The starting design was a 68-residue minibinder with two helices, and its target was a MafI family immunity protein from Xanthomonadaceae. It had no well-defined position on the target, so none of its residues could be assigned a partner. All structures and effects on binding described here were computed, and none was tested in the laboratory.

Target sequence: MSRELSFIDKCIRGQELPDGIDGAVQAWHDDASIEMELSEYIGLTEEEYSAWLLDSSVILSVITARTNGQTFDEYIKGAMALPLAARGQGLSENSPVVKWLRRTGRIK

Starting design: QQEEEEEEELAAIIKYLRYFYLAIIAEINASDSGDDDELFELVKLVKEVERLFKILRILKKQQEDDHQ

Computed backbone of the complex, before any changes:
């Protein structure tokens, strides 16, 4: 059984650019022989995939978290603990991704 | 001949479902509504459409195998 690198794995290795994700999604749609779910094909967990649907910039956060050896939840939780001025864009209490993670019990 | 028509219908349904999936994604990306509940329901809808799409692709593959 051969195992291919996911799109995310390729991004981490520098073999793909994050903005190529739409092409990976298109390839999944066009090839009916792919039996895995779209999220598995891309290399996202279910929570990462849901967050990505809400905010496409999540792909960068996922790559960063994995490079740091963190889960997505740990990365977001750590970023939310920083003083507001030190937070990156899009990590406010009003962020759809933050609201979704709270609604699903992933962060407090 | 009837089997060919059924295969064409299934392929058309799969194609329509792909366009529907893409339309929902576009709605999520273009949404500037202040209603987070609607946005979250669209995300859930995308996931259900994806599951249906996967089921139909399996059925199409099984139909092709049975056609031999």
């Amino acid at each position: 059984m051969s195992r291919e690198l996911s799109f995310i794995d390729k991004c981490i290795r520098g073999q793909e650019l994050p903005d190529g994700i739409d092409g990976a999604v298109q390839a999944w749609h066009d090839d009916a022989s792919i039996e895995m779910e779209l999220s598995e094909y891309i290399g996202l967990t279910e929570e990462e995939y849901s967050a990505w649907l809400l905010d496409s910039s999540v792909i960068l956060s996922v790559i960063t978290a994995r490079t740091n050896g963190q889960t997505f939840d740990e990365y977001i939780k750590g970023a939310m603990a920083l003083p507001l001025a030190a937070r990156g864009q899009g990590l406010s209490e009003n962020s759809p991704v933050v609201k979704w993670l709270r609604r699903t019990g992933r962060i407090k | 001949q009837q089997e060919e028509e059924e295969e064409e219908e299934l392929a058309a349904i799969i194609k329509y479902l792909r366009y529907f999936y893409l339309a929902i994604i576009a709605e999520i990306n273009a949404s500037d509504s202040g209603d987070d509940d609607e946005l979250f329901e669209l995300v859930k809808l995308v996931k259900e459409v994806e599951r249906l799409f996967k089921i139909l692709r399996i059925l199409k593959k099984q139909q092709e195998d049975d056609h031999q």

## Trial 1: Position 18

The mutation Arg18→Lys exchanged one positive side chain for another in the binder's first helix, where the arginine had no known partner. The variant was predicted to bind about as effectively as the running best, the starting design, which was retained. Lys18 lay against the target's His29 and formed a salt bridge with its Asp30, a pairing that arginine's charge would also allow.

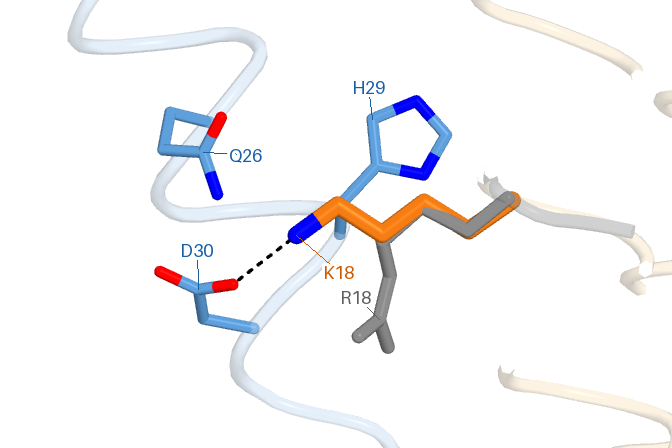
Arg18→Lys beside the target's Gln26, His29 and Asp30, with the old side chain gray, the new one orange and target residues blue. Dashes in these pictures mark polar contacts in a single prediction; the text follows the consensus of the predictions, so the two can differ.

## Trial 2: Position 43

Val43→Glu put a negative charge into the second helix, replacing a hydrophobic residue whose contacts were undefined. The variant was expected to bind more weakly than the running best and was dropped. It had no reliable placement either, so contacts could not explain the decline.

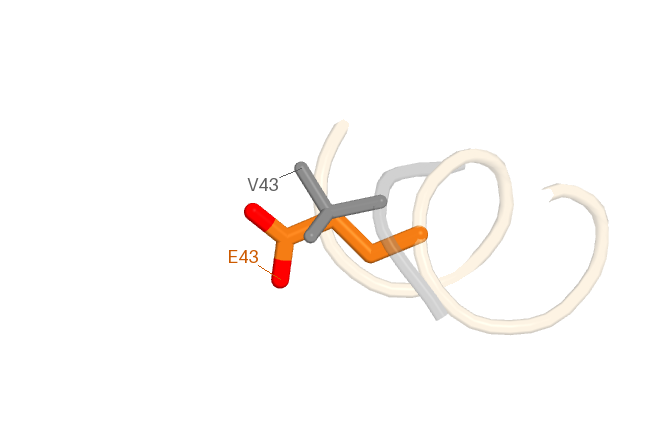
Val43→Glu in superimposed designs, with no target residue near enough to be drawn.

## Trial 3: Positions 25, 40 and 53

Ile25→Val/Phe40→Met/Phe53→Leu shortened one side chain in the first helix and removed two aromatic rings from the second, all without established partners. In a word, the prediction was worse. The binder's position remained uncertain, and no single mutation could be blamed.

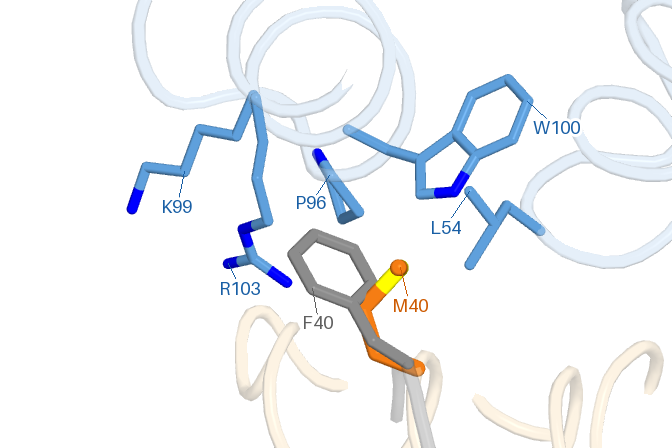
Phe40→Met near the target's Leu54, Lys99, Trp100 and Arg103.

## Trial 4: Position 40

Phe40→Leu changed just one of those rings, again with no contacts on which to judge it. This variant was predicted to be a weaker binder than the running best. No clear arrangement emerged, but since both leucine and methionine were hydrophobic, the two trials hinted that the ring's size or flatness mattered.

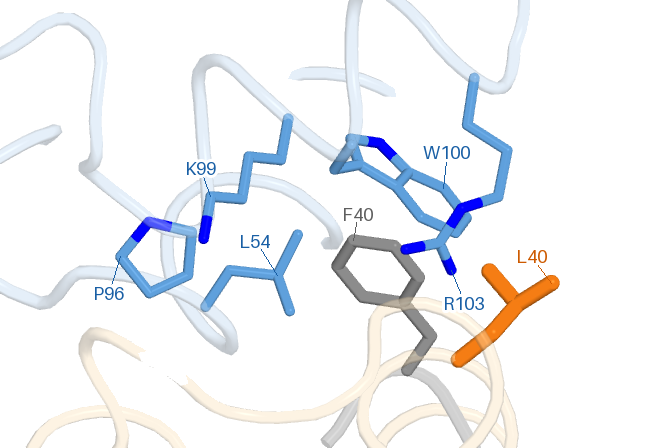
Phe40→Leu near the target's Leu54, Lys99, Trp100 and Arg103.

## Trial 5: Position 50

Glu50→Ile replaced a second-helix acid, its partners unknown, with a branched hydrocarbon. Weaker binding was expected, and the starting design stayed in place. The variant could not be positioned with confidence, though the result suggested that a polar group suited this position better.

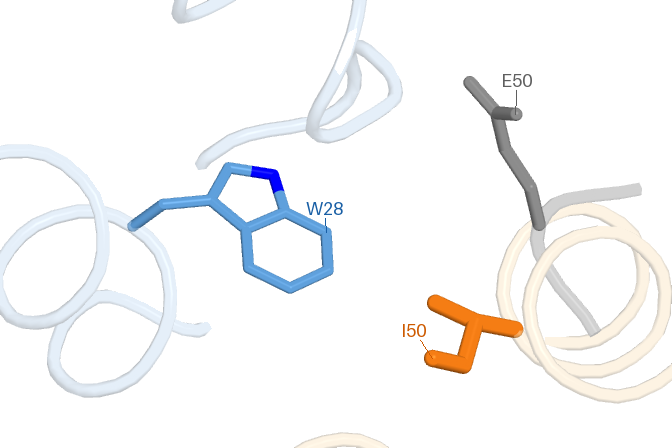
Glu50→Ile in superimposed designs, with the target's Trp28.

## Trial 6: Positions 36, 43 and 54

Asp36→Lys/Val43→Thr/Lys54→His reversed a charge, added a hydroxyl and exchanged an amine for a ring, at second-helix positions without defined contacts. The computed verdict was worse. The complex remained ill-defined and the effects inseparable, although both polar replacements of Val43 had now appeared in rejected variants.

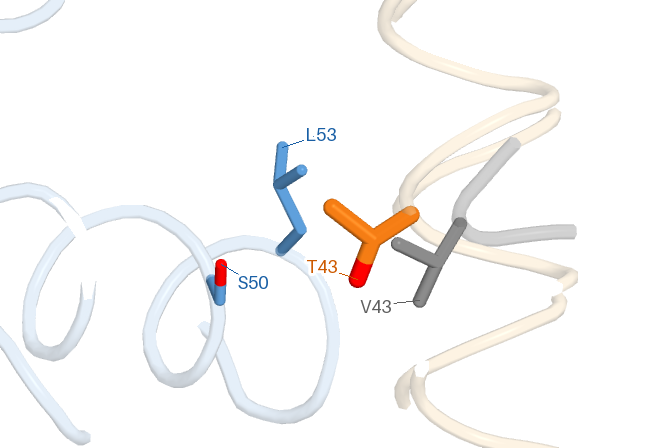
Val43→Thr in superimposed designs, with the target's Ser50 and Leu53.

## Trial 7: Position 29

Asn29→Gln lengthened a first-helix amide, with no known partner, by one methylene group. The variant was predicted to be a stronger binder and became the running best. The binder now had a defined position, with Gln29 resting against the target's Trp52 and hydrogen-bonding to its backbone. The extra reach probably allowed the amide to make that bond.

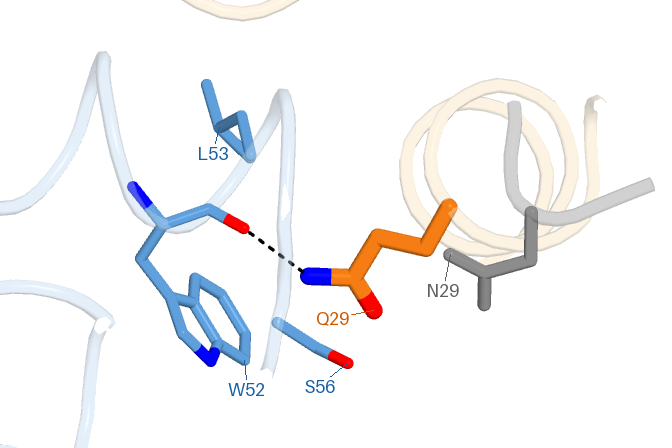
Asn29→Gln beside the target's Trp52, Leu53 and Ser56.

## Trial 8: Position 46

Val46→Trp greatly enlarged a second-helix side chain that had nestled against the target's Leu53. The variant was expected to bind far more weakly than the running best and was discarded. The defined binding arrangement disappeared, most likely because an indole ring could not fit the space that valine had occupied.

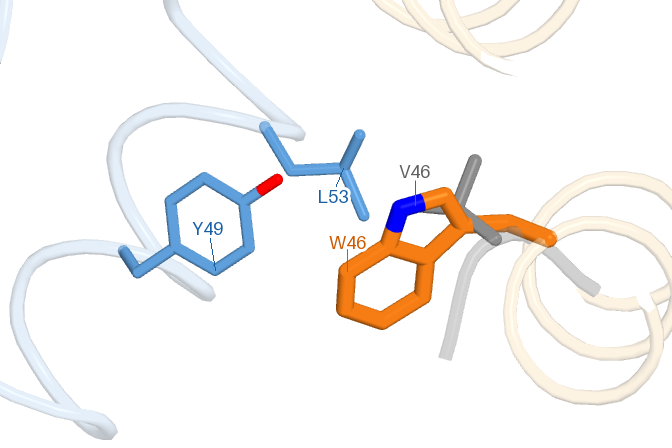
Val46→Trp beside the target's Tyr49 and Leu53.

## Trial 9: Position 50

Glu50→Asp shortened an acid that had hydrogen-bonded to the target's Ser39, touched its Glu37 and sat near the like charges of Glu37 and Glu46. In a word, the prediction was neutral, so the mutation was not kept. Asp50 only grazed the target's Glu37 and Tyr49. Relief from repulsion may have balanced the lost hydrogen bond.

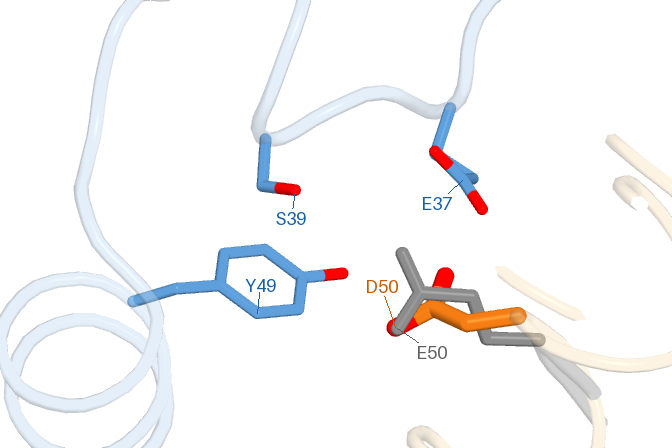
Glu50→Asp among the target's Glu37, Ser39 and Tyr49.

## Trial 10: Position 22

Leu22→Tyr placed a ring in the first helix, where leucine had fitted against the target's Val25, Trp28 and His29. The variant was predicted to be a weaker binder than the running best and was set aside.

Of those partners, Tyr22 kept only His29, and the binder shifted. Its Tyr21 and Phe53 gained contact with the target's His29, and its Lys54 paired with the target's Glu37. However, its Arg18 and Tyr21 left the target's Trp28, and Arg18 lost a hydrogen bond to the target's Ile34 backbone. In this arrangement, tyrosine seemed too large for the leucine's niche.

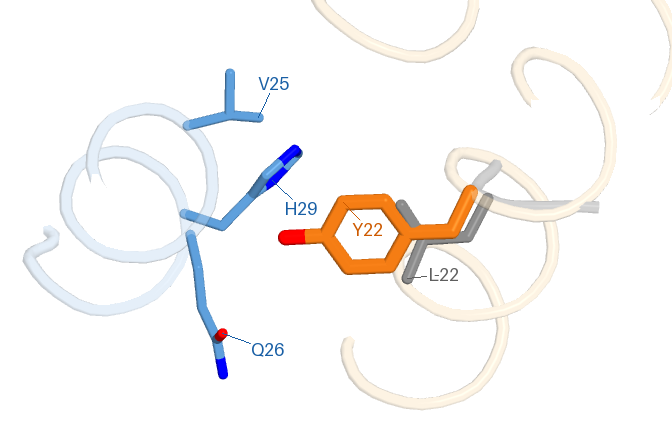
Leu22→Tyr in superimposed designs, with the target's Val25, Gln26 and His29.

## Trial 11: Positions 21, 47 and 50

Tyr21→Trp/Lys47→His/Glu50→Asp altered both helices. Tyr21 had touched the target's Trp28 and Leu38 and hydrogen-bonded to its Tyr49. Lys47 had made a salt bridge to the target's Glu46 and a hydrogen bond to its Ser50, while Glu50 had bonded to the target's Ser39 near its acidic Glu37 and Glu46. Stronger binding was expected, and all three mutations entered the running best.

The binder settled differently. Trp21 covered the target's Val25, His29 and Leu38; His47 kept the bond to Ser50 and leaned on Glu46 and Tyr49; and Asp50 lay against Tyr49 and hydrogen-bonded to it. The binder's Val43 and Val46 reached the target's Ser50 and Tyr49, respectively. Its Arg18 left the target's Trp28 and Ile34 to pair with Asp30, and its Leu22 lost steady contact. Glu50→Asp alone had been neutral, so the gain probably required one or both of the other mutations.

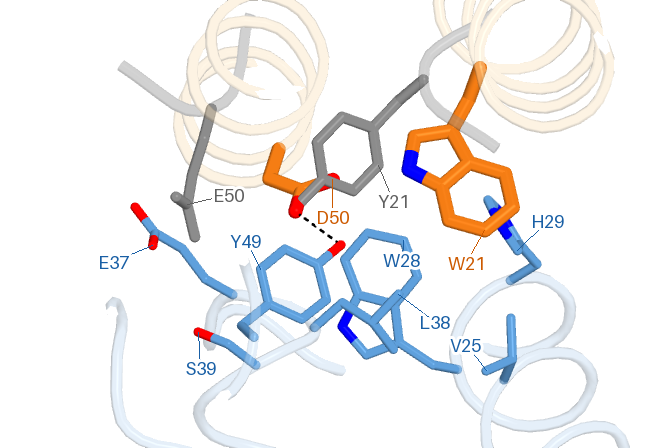
Tyr21→Trp and Glu50→Asp with the target's Val25, His29, Leu38 and Tyr49 among the residues drawn.

## Trial 12: Positions 18, 23 and 53

Arg18→Ser/Ala23→Thr/Phe53→Met came next. Arg18 had touched the target's His29 and paired with its Asp30, Ala23 had no lasting contact, and Phe53 had rested on the target's Trp28 and His29. The computed verdict was neutral, leaving the running best unchanged.

Ser18 touched and hydrogen-bonded to the target's His29, Thr23 made no lasting contact, and Met53 retained only Trp28. The binder's Trp21 gained a hydrogen bond to the target's Tyr49. The new bonds may have offset the losses, suggesting that the salt bridge was replaceable.

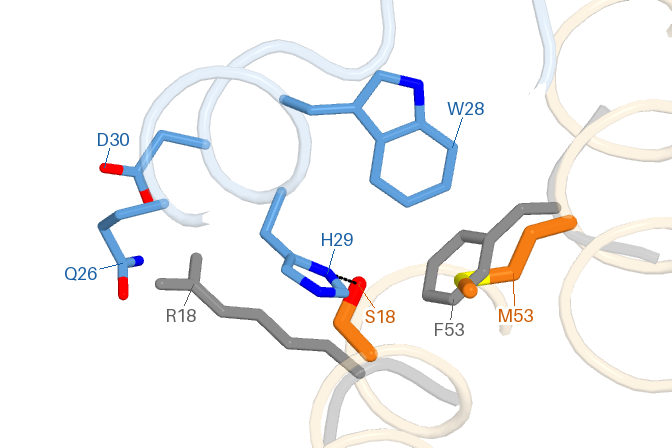
Arg18→Ser and Phe53→Met near the target's Trp28, His29 and Asp30.

## Trial 13: Positions 22 and 54

Leu22→Tyr/Lys54→Val changed a leucine that no longer held the target and a lysine that lay against the target's Glu37. The variant was predicted to be a stronger binder and became the running best.

Tyr22 reached the target's His29, Val54 fitted along its loop at Glu35, Met36 and Glu37, and the binder's Arg51 formed a salt bridge with that Glu37. Tyrosine had fared poorly in trial 10, but here it displaced no steady leucine contacts. Compact valine may also have left room for the new ion pair, although neither mutation was tested alone in this background.

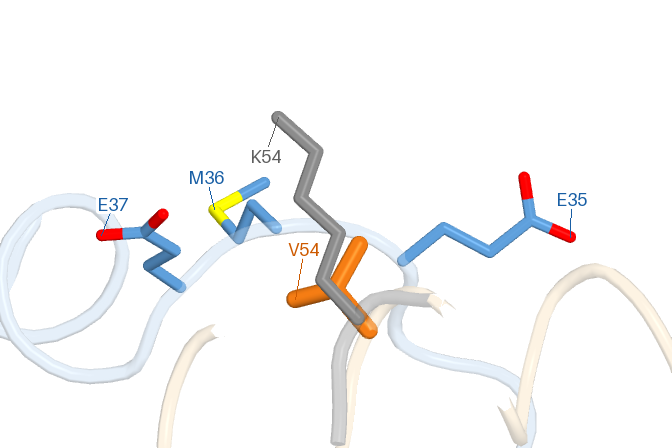
Lys54→Val beside the target's Glu35, Met36 and Glu37.

## Trial 14: Positions 57 and 61

Arg57→Met/Lys61→His replaced two basic residues late in the second helix. Arg57 had hydrogen-bonded to the backbone of the target's Trp28, Asp31 and Ile34 and pressed against its Trp28 and Ala32, whereas Lys61 had merely brushed its Glu35. Far weaker binding was expected, and the pair was rejected. The binder lost its defined position. Methionine's inability to donate hydrogen bonds was the likelier cause, though the mutations were not separated.

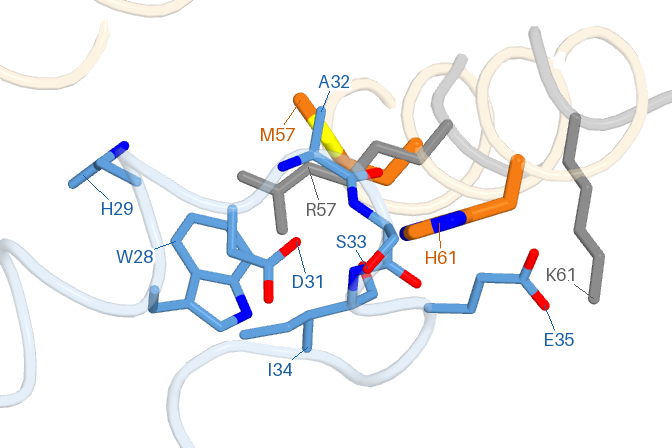
Arg57→Met and Lys61→His in superimposed designs, with target residues including Trp28, Asp31, Ile34 and Glu35.

## Trial 15: Positions 18 and 54

Arg18→Val/Val54→Ile changed the arginine that met the target's His29 and Asp30 and the valine that lay along its Glu35 to Glu37. The prediction was much worse, and neither mutation was kept. No dependable placement remained. Unlike the lysine and serine tolerated earlier, Val18 offered no polar group, while Ile54 may have crowded the target's loop; either could have been responsible.

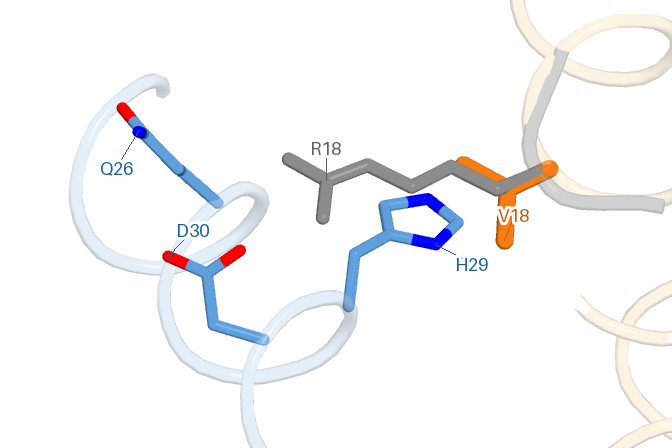
Arg18→Val in superimposed designs, with the target's Gln26, His29 and Asp30.

## Trial 16: Position 50

Asp50→Gly removed a side chain that had touched and hydrogen-bonded to the target's Tyr49. The variant was predicted to be a far weaker binder than the running best and was dropped. Its position became uncertain. Like isoleucine earlier, glycine supplied no side-chain hydrogen bond, and its flexibility may also have loosened the helix.

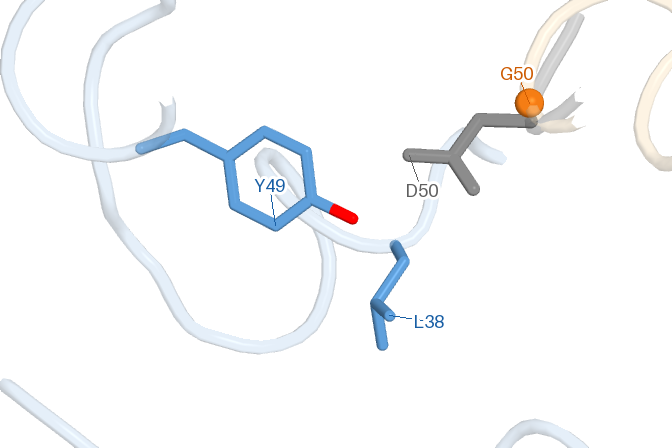
Asp50→Gly in superimposed designs, with the target's Leu38 and Tyr49.

## Trial 17: Position 39

Leu39→Gln made a second-helix residue polar where it had touched the target's Leu54. Binding was expected to be on par with the running best, which was retained. Gln39 kept that contact, and the binder's Ile28 also reached the target's Leu54. Glutamine's methylene groups apparently stood in adequately for leucine.

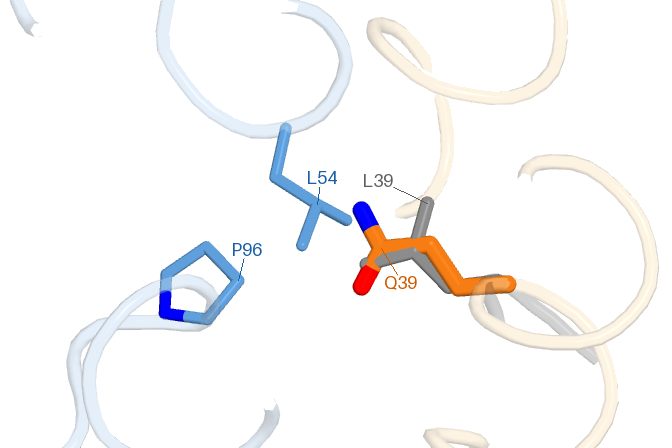
Leu39→Gln near the target's Leu54 and Pro96.

## The resulting design and the target's preferences

The best design overall came from trial 13 and carried Tyr21→Trp/Leu22→Tyr/Asn29→Gln/Lys47→His/Glu50→Asp/Lys54→Val. It had a confidently modelled interface and was predicted to bind far better than the starting design.

Final design: QQEEEEEEELAAIIKYLRYFWYAIIAEIQASDSGDDDELFELVKLVHEVDRLFVILRILKKQQEDDHQ

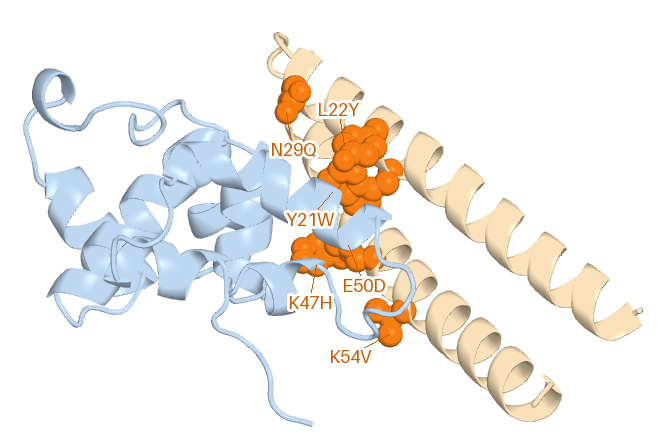
The whole final complex, with the target pale blue, the binder pale orange and side chains that differ from the start shown as orange spheres.

The predictions favored aromatic binder residues around the target's His29: Trp21, Tyr22 and Phe53, with tyrosine accepted only in the later design. They also favored Phe40 against the target's Leu54, Lys99, Trp100 and Arg103, and small hydrophobic side chains at binder positions 43, 46 and 54. Gln29 helped early but was not among the final contacts.

The favored polar residues were Arg57 for the target's backbone at Trp28, Asp31 and Ile34, Asp50 for its Tyr49, and His47 for its Ser50. The binder's Arg18, Asp36, Asp37 and Arg51 paired with the target's Asp30, Lys99, Arg103 and Glu37, respectively. Position 18 tolerated other polar residues, and position 39 accepted glutamine.

The predictions argued against bulk at binder position 46, negative charge at 43, loss of the ring at 40 and loss of the acid at 50. On the evidence of combined mutations only, they also discouraged methionine at 57 and pairing valine at 18 with isoleucine at 54.